# Fitting a nanobody to UPF0225 protein FHX52_1342

A surface that mixes aromatic side chains, exposed strand backbone and charged groups poses an awkward problem: a binder must cover the hydrophobic parts while leaving polar atoms with partners or access to water. This site on UPF0225 protein FHX52_1342, from Actinomycetes, was such a surface.

Target sequence: MTLGGGSRVVPEGELCPCDSTLPYAACCGPLVAGERLASTAEQLMRSRYTAYAVGEALHGWRTWHPATRPERVTPDPATTWTGLTVLRVEGGGEDDETGVVEFVARWREPSAGRGARTGELHEVSRFGRRAGRWLYVDGDVG

Starting nanobody (VHH): DVQLQASGGGSVQAGGSLRLSCVASQNVFVDAEVGWYRQVPGSQRERVALITGFFIVYAGSVEGRFTISRDNAKNSIYLQMNNLKPEDSAVYYCRAKKGDEYWGQGTQVTVSS

Backbone model:
Amino acid sequence: MTLGGGSRVVPEGELCPCDSTLPYAACCGPLVAGERLASTAEQLMRSRYTAYAVGEALHGWRTWHPATRPERVTPDPATTWTGLTVLRVEGGGEDDETGVVEFVARWREPSAGRGARTGELHEVSRFGRRAGRWLYVDGDVG
Amino acid sequence: DVQLQASGGGSVQAGGSLRLSCVASQNVFVDAEVGWYRQVPGSQRERVALITGFFIVYAGSVEGRFTISRDNAKNSIYLQMNNLKPEDSAVYYCRAKKGDEYWGQGTQVTVSS
């Protein structure tokens, strides 16, 4: 059963939406499902991107650092996420307490027929480890 | 060069509604962090609603009453404000940040009890 109105089922064998070139089930799937924790900040970032791409917003909220998490968040319903490129990773390894991941996420707006708008989200995201778990702290867009 | 024009403010009774609009002179809202902020005289400008990264976030004081939206085809963002309270009275500013930061001139909202 998918969660939320925008959730989709990822077909068996489909590559992960995060563009890691791995199958979803071997990449972000277990993290989005809550079956495993991310070992690195990059893994967490990829899984959060994938969660929004497939409409699993609860994963995004659950992995947001409590010190910075807004009281309420909702996904932006106007956006379909179509790809991810990780540009830079600083720290965020298995032995680190903090990490930074810089990425570009590509998107498309659903619109009538031809001329669908596309664009890119560029973000430098900061992550911290709390009680052994990687969590999203905040980021700079642009 | 890039201008943001906020409008839709005015005076209303408590419990009323207003819809703020912000139109950009160029396609600045696409791919940007966008939002609404408000300020009363003598206070710091406070964040009200923000579209950032993958999320829409709200200040706790406006949760459930205000809704931000973006219409990229019209180069516009909006703030629907329902169930307004006197403490919502302020000048409301729209903002876009995409490397550079852009602010509108503000629109006054006054809510009387």

All structures and binding outcomes here were computed, not measured in the lab. Numbering is sequential along each chain and follows no antibody scheme.

In the starting model, the nanobody's second binding loop, CDR2, set Phe54 and Phe55 among target aromatics, while its Ile56 hydrogen-bonded backbone to backbone with target Thr74. In CDR1, Asp31 met target Trp107. This nanobody was the first working design, meaning the best so far and the basis for the next edit.

## 1. G53E

Predicted binding deteriorated after G53E. Binder Gly53, in CDR2, had grazed target Trp81, Leu121, Glu123 and Val141, and the variant could not be placed reliably. Glutamate may have been crowded there, or repelled by target Glu123. The edit was dropped.

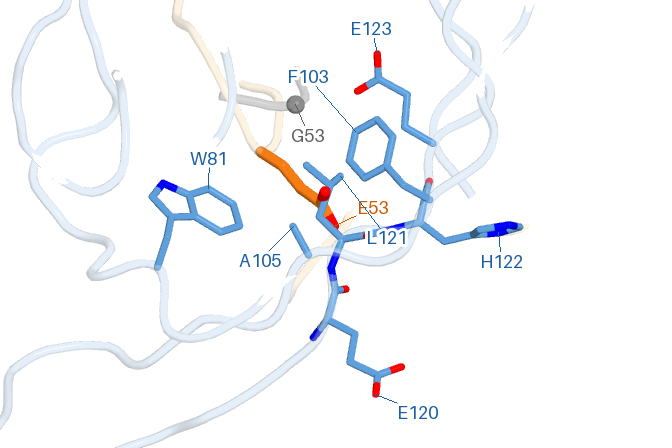
G53E laid onto the earlier pose, with the old residue gray, the new one orange and target residues, including Trp81, Leu121 and Glu123, blue. In every panel, a dashed line is a polar contact in that particular model; the text goes by what most predictions agree on, which may be fewer bonds.

## 2. N27S+I51V+I56M

For N27S+I51V+I56M, expected affinity declined from the working design, which was retained. Binder Asn27 had lacked a steady partner, while Ile51 had brushed target Asp76 and binder Ile56 had rested against it. The new complex was uncertain, and no single edit could be blamed.

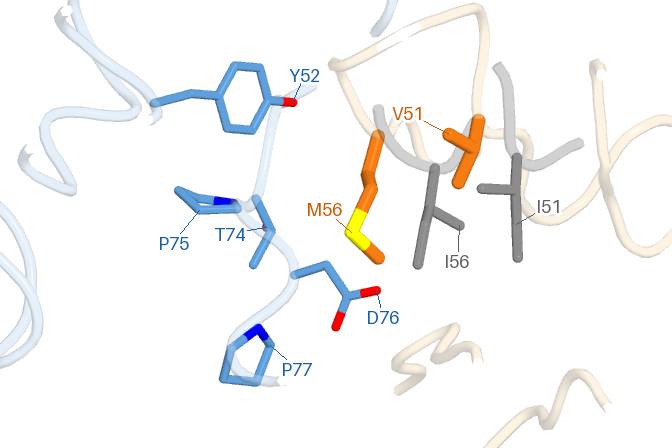
I56M and I51V near target Thr74 and Asp76.

## 3. I56H

Set against the working design, I56H was indistinguishable in predicted binding and was not kept. Histidine preserved both the backbone bond to target Thr74 and the contact with Asp76, as might be expected where the main chain does much of the work. A new backbone hydrogen bond from binder Phe66 to target Arg72 brought no evident benefit.

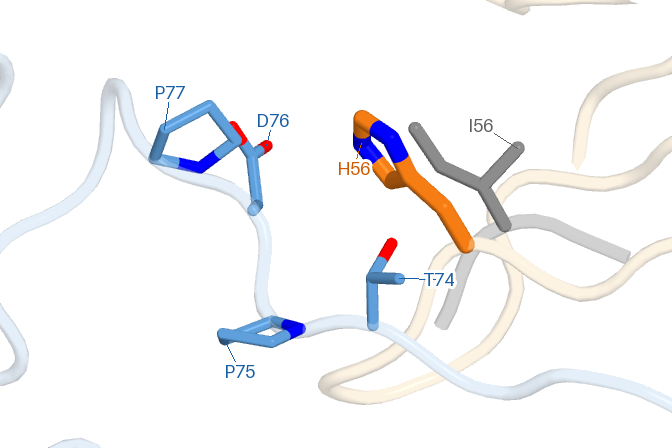
I56H beside target Thr74 and Asp76.

## 4. F54M+G99R

The F54M+G99R variant was modelled to bind about as well as the working design, which stayed. Binder Met54 still met target Tyr49, Tyr52 and Trp81 but lost Phe103, Ala105 and Leu121. Arg99, in CDR3, found no steady partner, and binder Glu33 lost target Val141. This suggested that position 54 did not require a ring.

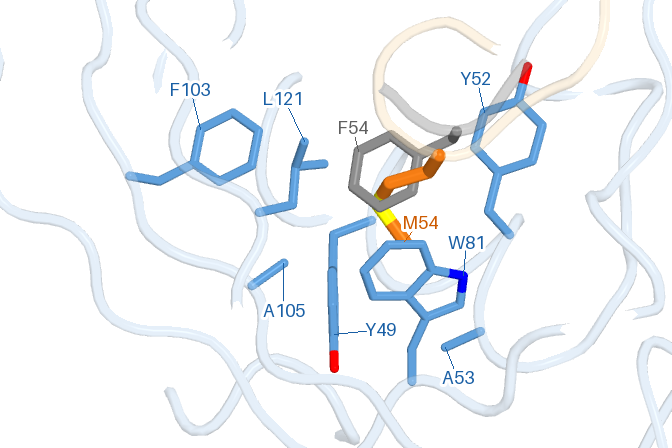
F54M among target Tyr49, Tyr52 and Trp81.

## 5. I51A+F54I

I51A+F54I appeared to impair predicted binding and was discarded. No dependable complex emerged. Isoleucine branches at its beta carbon, next to the backbone, and may have fitted poorly into the aromatic pocket that held binder Phe54. Alternatively, trimming binder Ile51 may have unsettled CDR2.

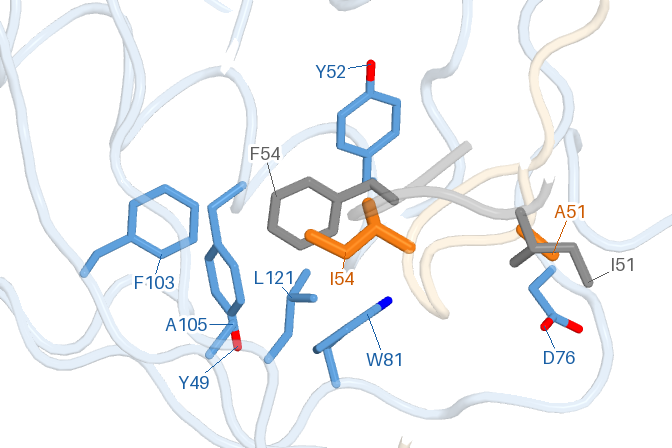
F54I and I51A with target Tyr49, Tyr52, Asp76 and Trp81.

## 6. E33D+F54L

Computed binding improved after E33D+F54L, and this became the working design. Binder Asp33 kept the contact with target Val141, while binder Leu54 nestled against target Tyr49, Tyr52, Trp81 and Leu121, giving up Phe103 and Ala105. Binder Glu63 also no longer sat near the like charge of target Glu71. Leucine's shape or reduced repulsion may have helped, but neither edit was tested alone.

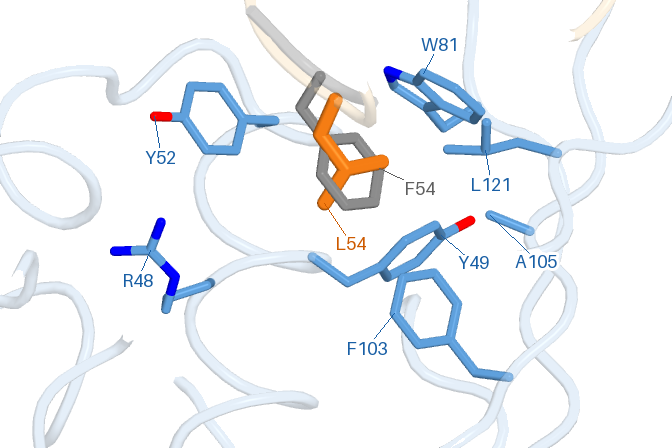
F54L among target Tyr49, Tyr52, Trp81 and Leu121.

## 7. D31R+I56Q+V57M

With D31R+I56Q+V57M, expected affinity fell steeply, and the edits were dropped. Binder Asp31 had hydrogen-bonded to target Trp107 and the Glu120 backbone, and binder Ile56 and Val57 had covered target Asp76, Pro70 and Val73. Longer side chains may have disturbed either patch, but the model was too uncertain to say which.

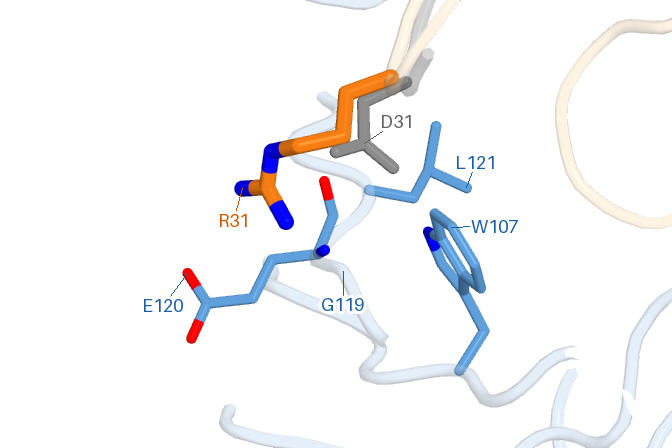
D31R laid onto the earlier pose near target Trp107 and Glu120.

## 8. F55I

Compared with the working design, F55I was inferior in predicted binding and was set aside. Binder Phe55 had lain against target Tyr52, Trp64 and Val73, whereas the variant had no trustworthy placement. Since isoleucine is also hydrophobic, shape was the likelier difficulty.

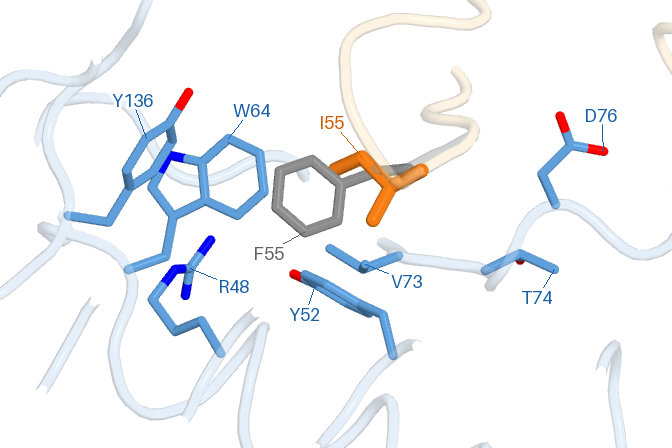
F55I near target Tyr52, Trp64 and Val73.

## 9. L54S

The L54S variant was predicted to bind far more weakly, so leucine stayed. Binder Leu54 had occupied the pocket lined by target Tyr49, Tyr52, Trp81 and Leu121. Small, polar serine probably could not replace that buried hydrophobic surface, and the modelled complex became unreliable.

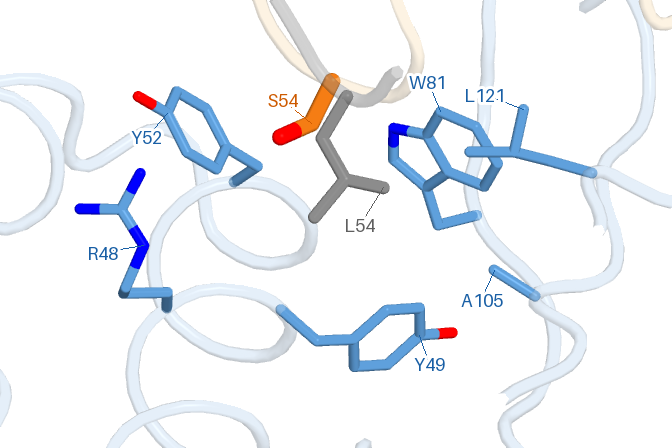
L54S laid onto the earlier pose among target Tyr49, Tyr52 and Trp81.

## 10. N27E+I51N+F55I

N27E+I51N+F55I appeared to impair computed binding severely and was rejected. No clear binding arrangement remained. F55I had already been unfavorable alone, and the larger drop suggested an added cost from binder Glu27 or Asn51, although the original residues there had made little or no target contact.

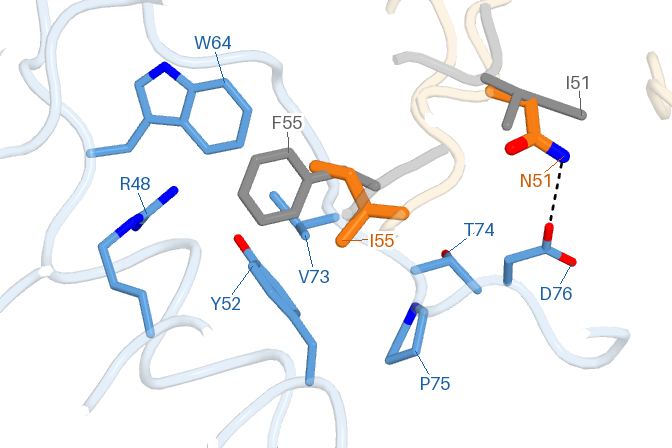
F55I and I51N with target Tyr52, Trp64 and Asp76.

## 11. I56S

Predicted binding deteriorated sharply after I56S, which was not carried forward. Serine could in principle make the same backbone bond to target Thr74, yet the variant could not be positioned with confidence. Since histidine had been tolerated, side-chain bulk may have been needed to cover target Asp76 or steady the binder's strand.

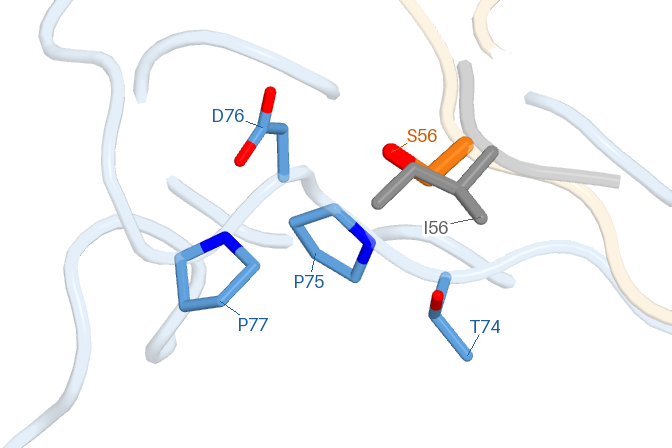
I56S beside target Thr74 and Asp76.

## 12. A32Y+V57I+Y58W

For A32Y+V57I+Y58W, expected affinity declined, leaving the working design unchanged. Binder Ala32 had skimmed target Val141, binder Val57 had met target Pro70 and Val73, and binder Tyr58 had paired with the backbone of target Arg72. Every replacement was larger, so crowding was plausible, though no reliable structure showed it.

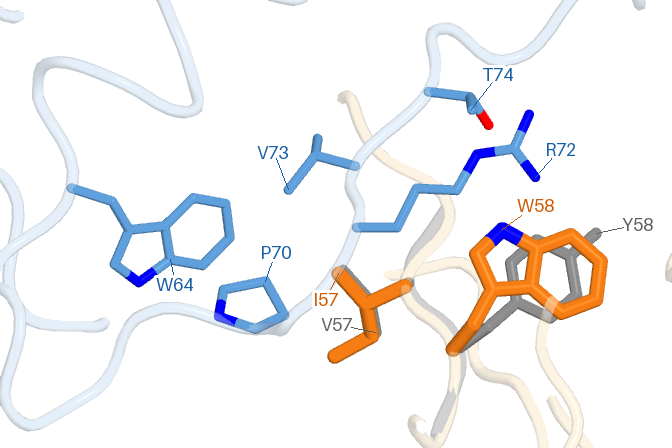
V57I and Y58W near target Pro70, Arg72 and Val73.

## 13. D31H+I56V

Against the working design, D31H+I56V was far inferior in modelled binding and was dropped. Its placement was uncertain. Histidine may have broken binder Asp31's hydrogen bonds to target Trp107 and Glu120, or the smaller valine may have offered too little against target Asp76.

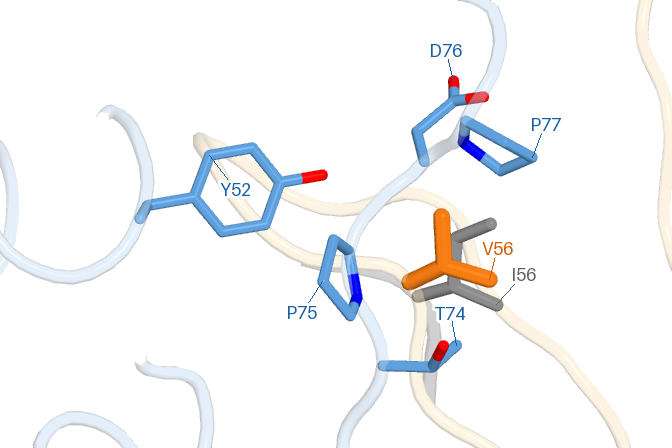
I56V beside target Thr74 and Asp76.

## 14. D31L+Y58S

The D31L+Y58S variant was expected to bind much more weakly and was not kept. Leucine could not supply binder Asp31's side-chain hydrogen bonding, and serine removed a ring beside target Arg72. Either loss could have mattered, and no credible complex emerged to distinguish them.

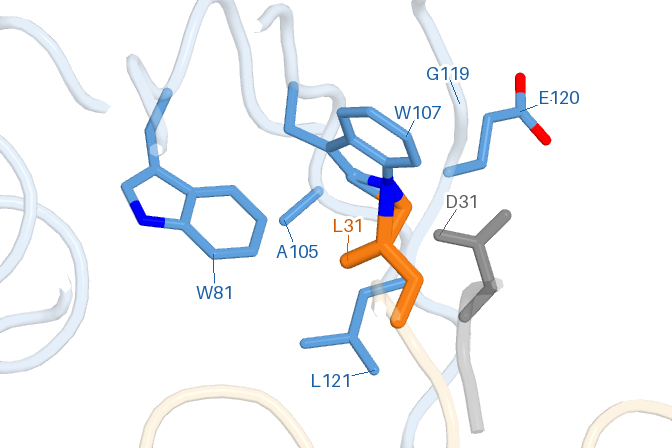
D31L near target Trp107 and Glu120.

## 15. F55A

F55A appeared to improve predicted binding greatly and gave the new working design. Binder Ala55 retained target Tyr52 but gave up Trp64 and Val73, while binder Leu54 now reached target Phe103. Removing the ring may have let CDR2 settle better into the pocket. Isoleucine, though also smaller than phenylalanine, had perhaps hindered this through its bulk near the backbone.

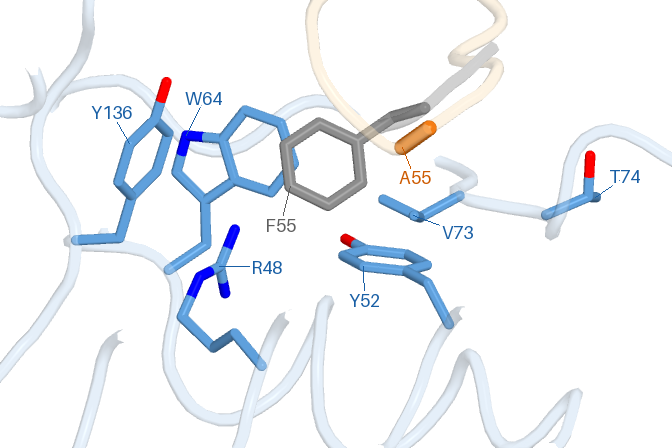
F55A near target Tyr52, Trp64 and Val73.

## 16. D31N+A59D+K98R

Computed binding improved after D31N+A59D+K98R, and all three edits were carried forward. Binder Asn31 exchanged contacts with target Trp107 and Glu120 for a hydrogen bond to the His122 backbone. Binder Ala59 had only grazed target Glu71; aspartate bonded to its backbone, despite their like charges, and leaned on target Pro70. Binder Tyr58 also gained a backbone bond to target Glu71, while binder Arg98 touched target Gly142 less than lysine had. Extended hydrogen bonding may explain the gain, but no edit was isolated.

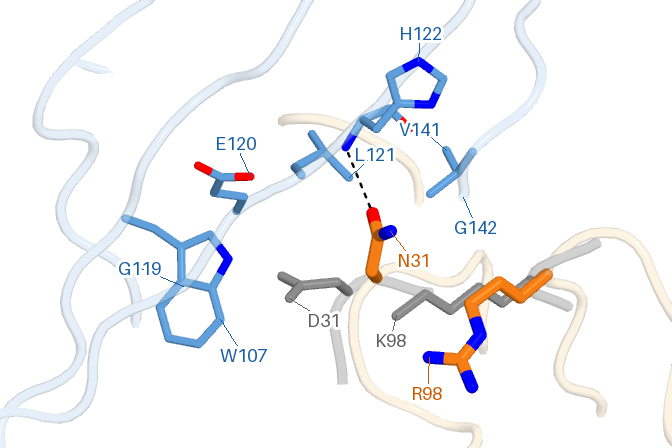
D31N and K98R with target Trp107, His122 and Gly142.

## 17. G99N

With G99N, expected affinity showed no real departure from the working design, so glycine stayed. Binder Gly99 had only brushed target Val141, and asparagine made no lasting contact, consistent with a peripheral position.

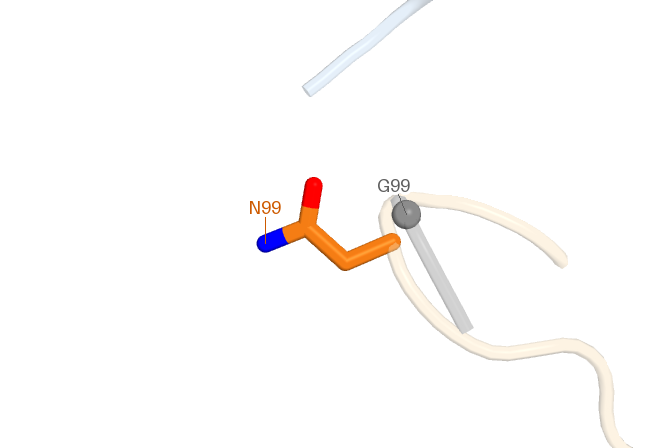
G99N, with no target residue close enough to be drawn.

## 18. A32L+G53Y

Beside the working design, A32L+G53Y was far inferior in predicted binding and was discarded. Binder Ala32 and Gly53 had both lain near target Val141, with the glycine also bordering target Trp81 and Leu121. The variant had no well-defined placement, possibly because the larger side chains lacked room.

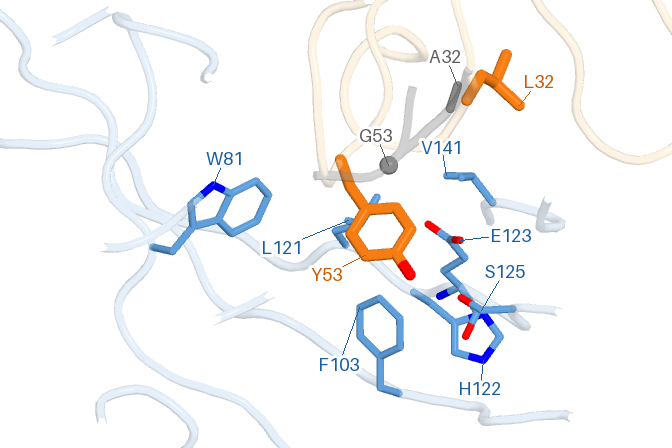
G53Y and A32L laid onto the earlier pose near target Trp81, Leu121 and Val141.

## The resulting design and what the target wants

Design 16 was the best overall, with far better predicted binding than the start. It carried D31N+E33D+F54L+F55A+A59D+K98R.

Final sequence: DVQLQASGGGSVQAGGSLRLSCVASQNVFVNADVGWYRQVPGSQRERVALITGLAIVYDGSVEGRFTISRDNAKNSIYLQMNNLKPEDSAVYYCRAKRGDEYWGQGTQVTVSS

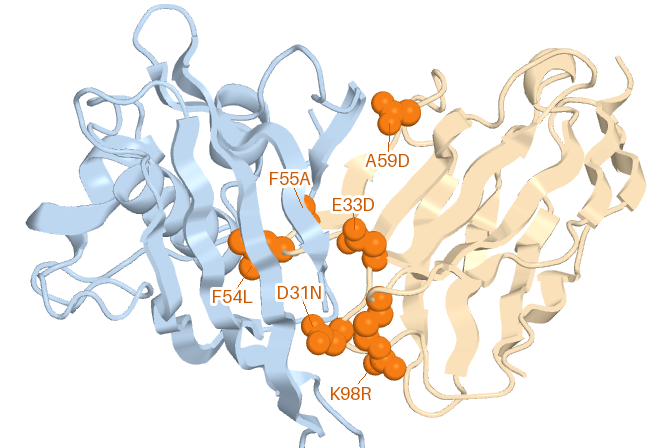
The whole final complex, with the target pale blue, the binder pale orange and side chains that differ from the start as orange spheres.

The predictions favored an interface carried by CDR2. At binder position 54, they favored a hydrophobic side chain such as leucine for the pocket of target Tyr49, Tyr52, Trp81, Phe103 and Leu121. Its neighbors did best small: Gly53 and Ala55, the latter being the only gain traced to a single edit. Binder positions 56 to 58 ran along the target strand from Glu71 to Thr74, with isoleucine or histidine serving at 56.

Around this core, the predictions favored polar binder residues able to hydrogen-bond to target backbone, namely Asn31 and Asp59, although these arrived together with another edit. They argued against serine at binder positions 54 or 56, isoleucine at 55 and glutamate at 53. Less certainly, because the edits were combined, they also discouraged bulky replacements at 31, 32 and 53.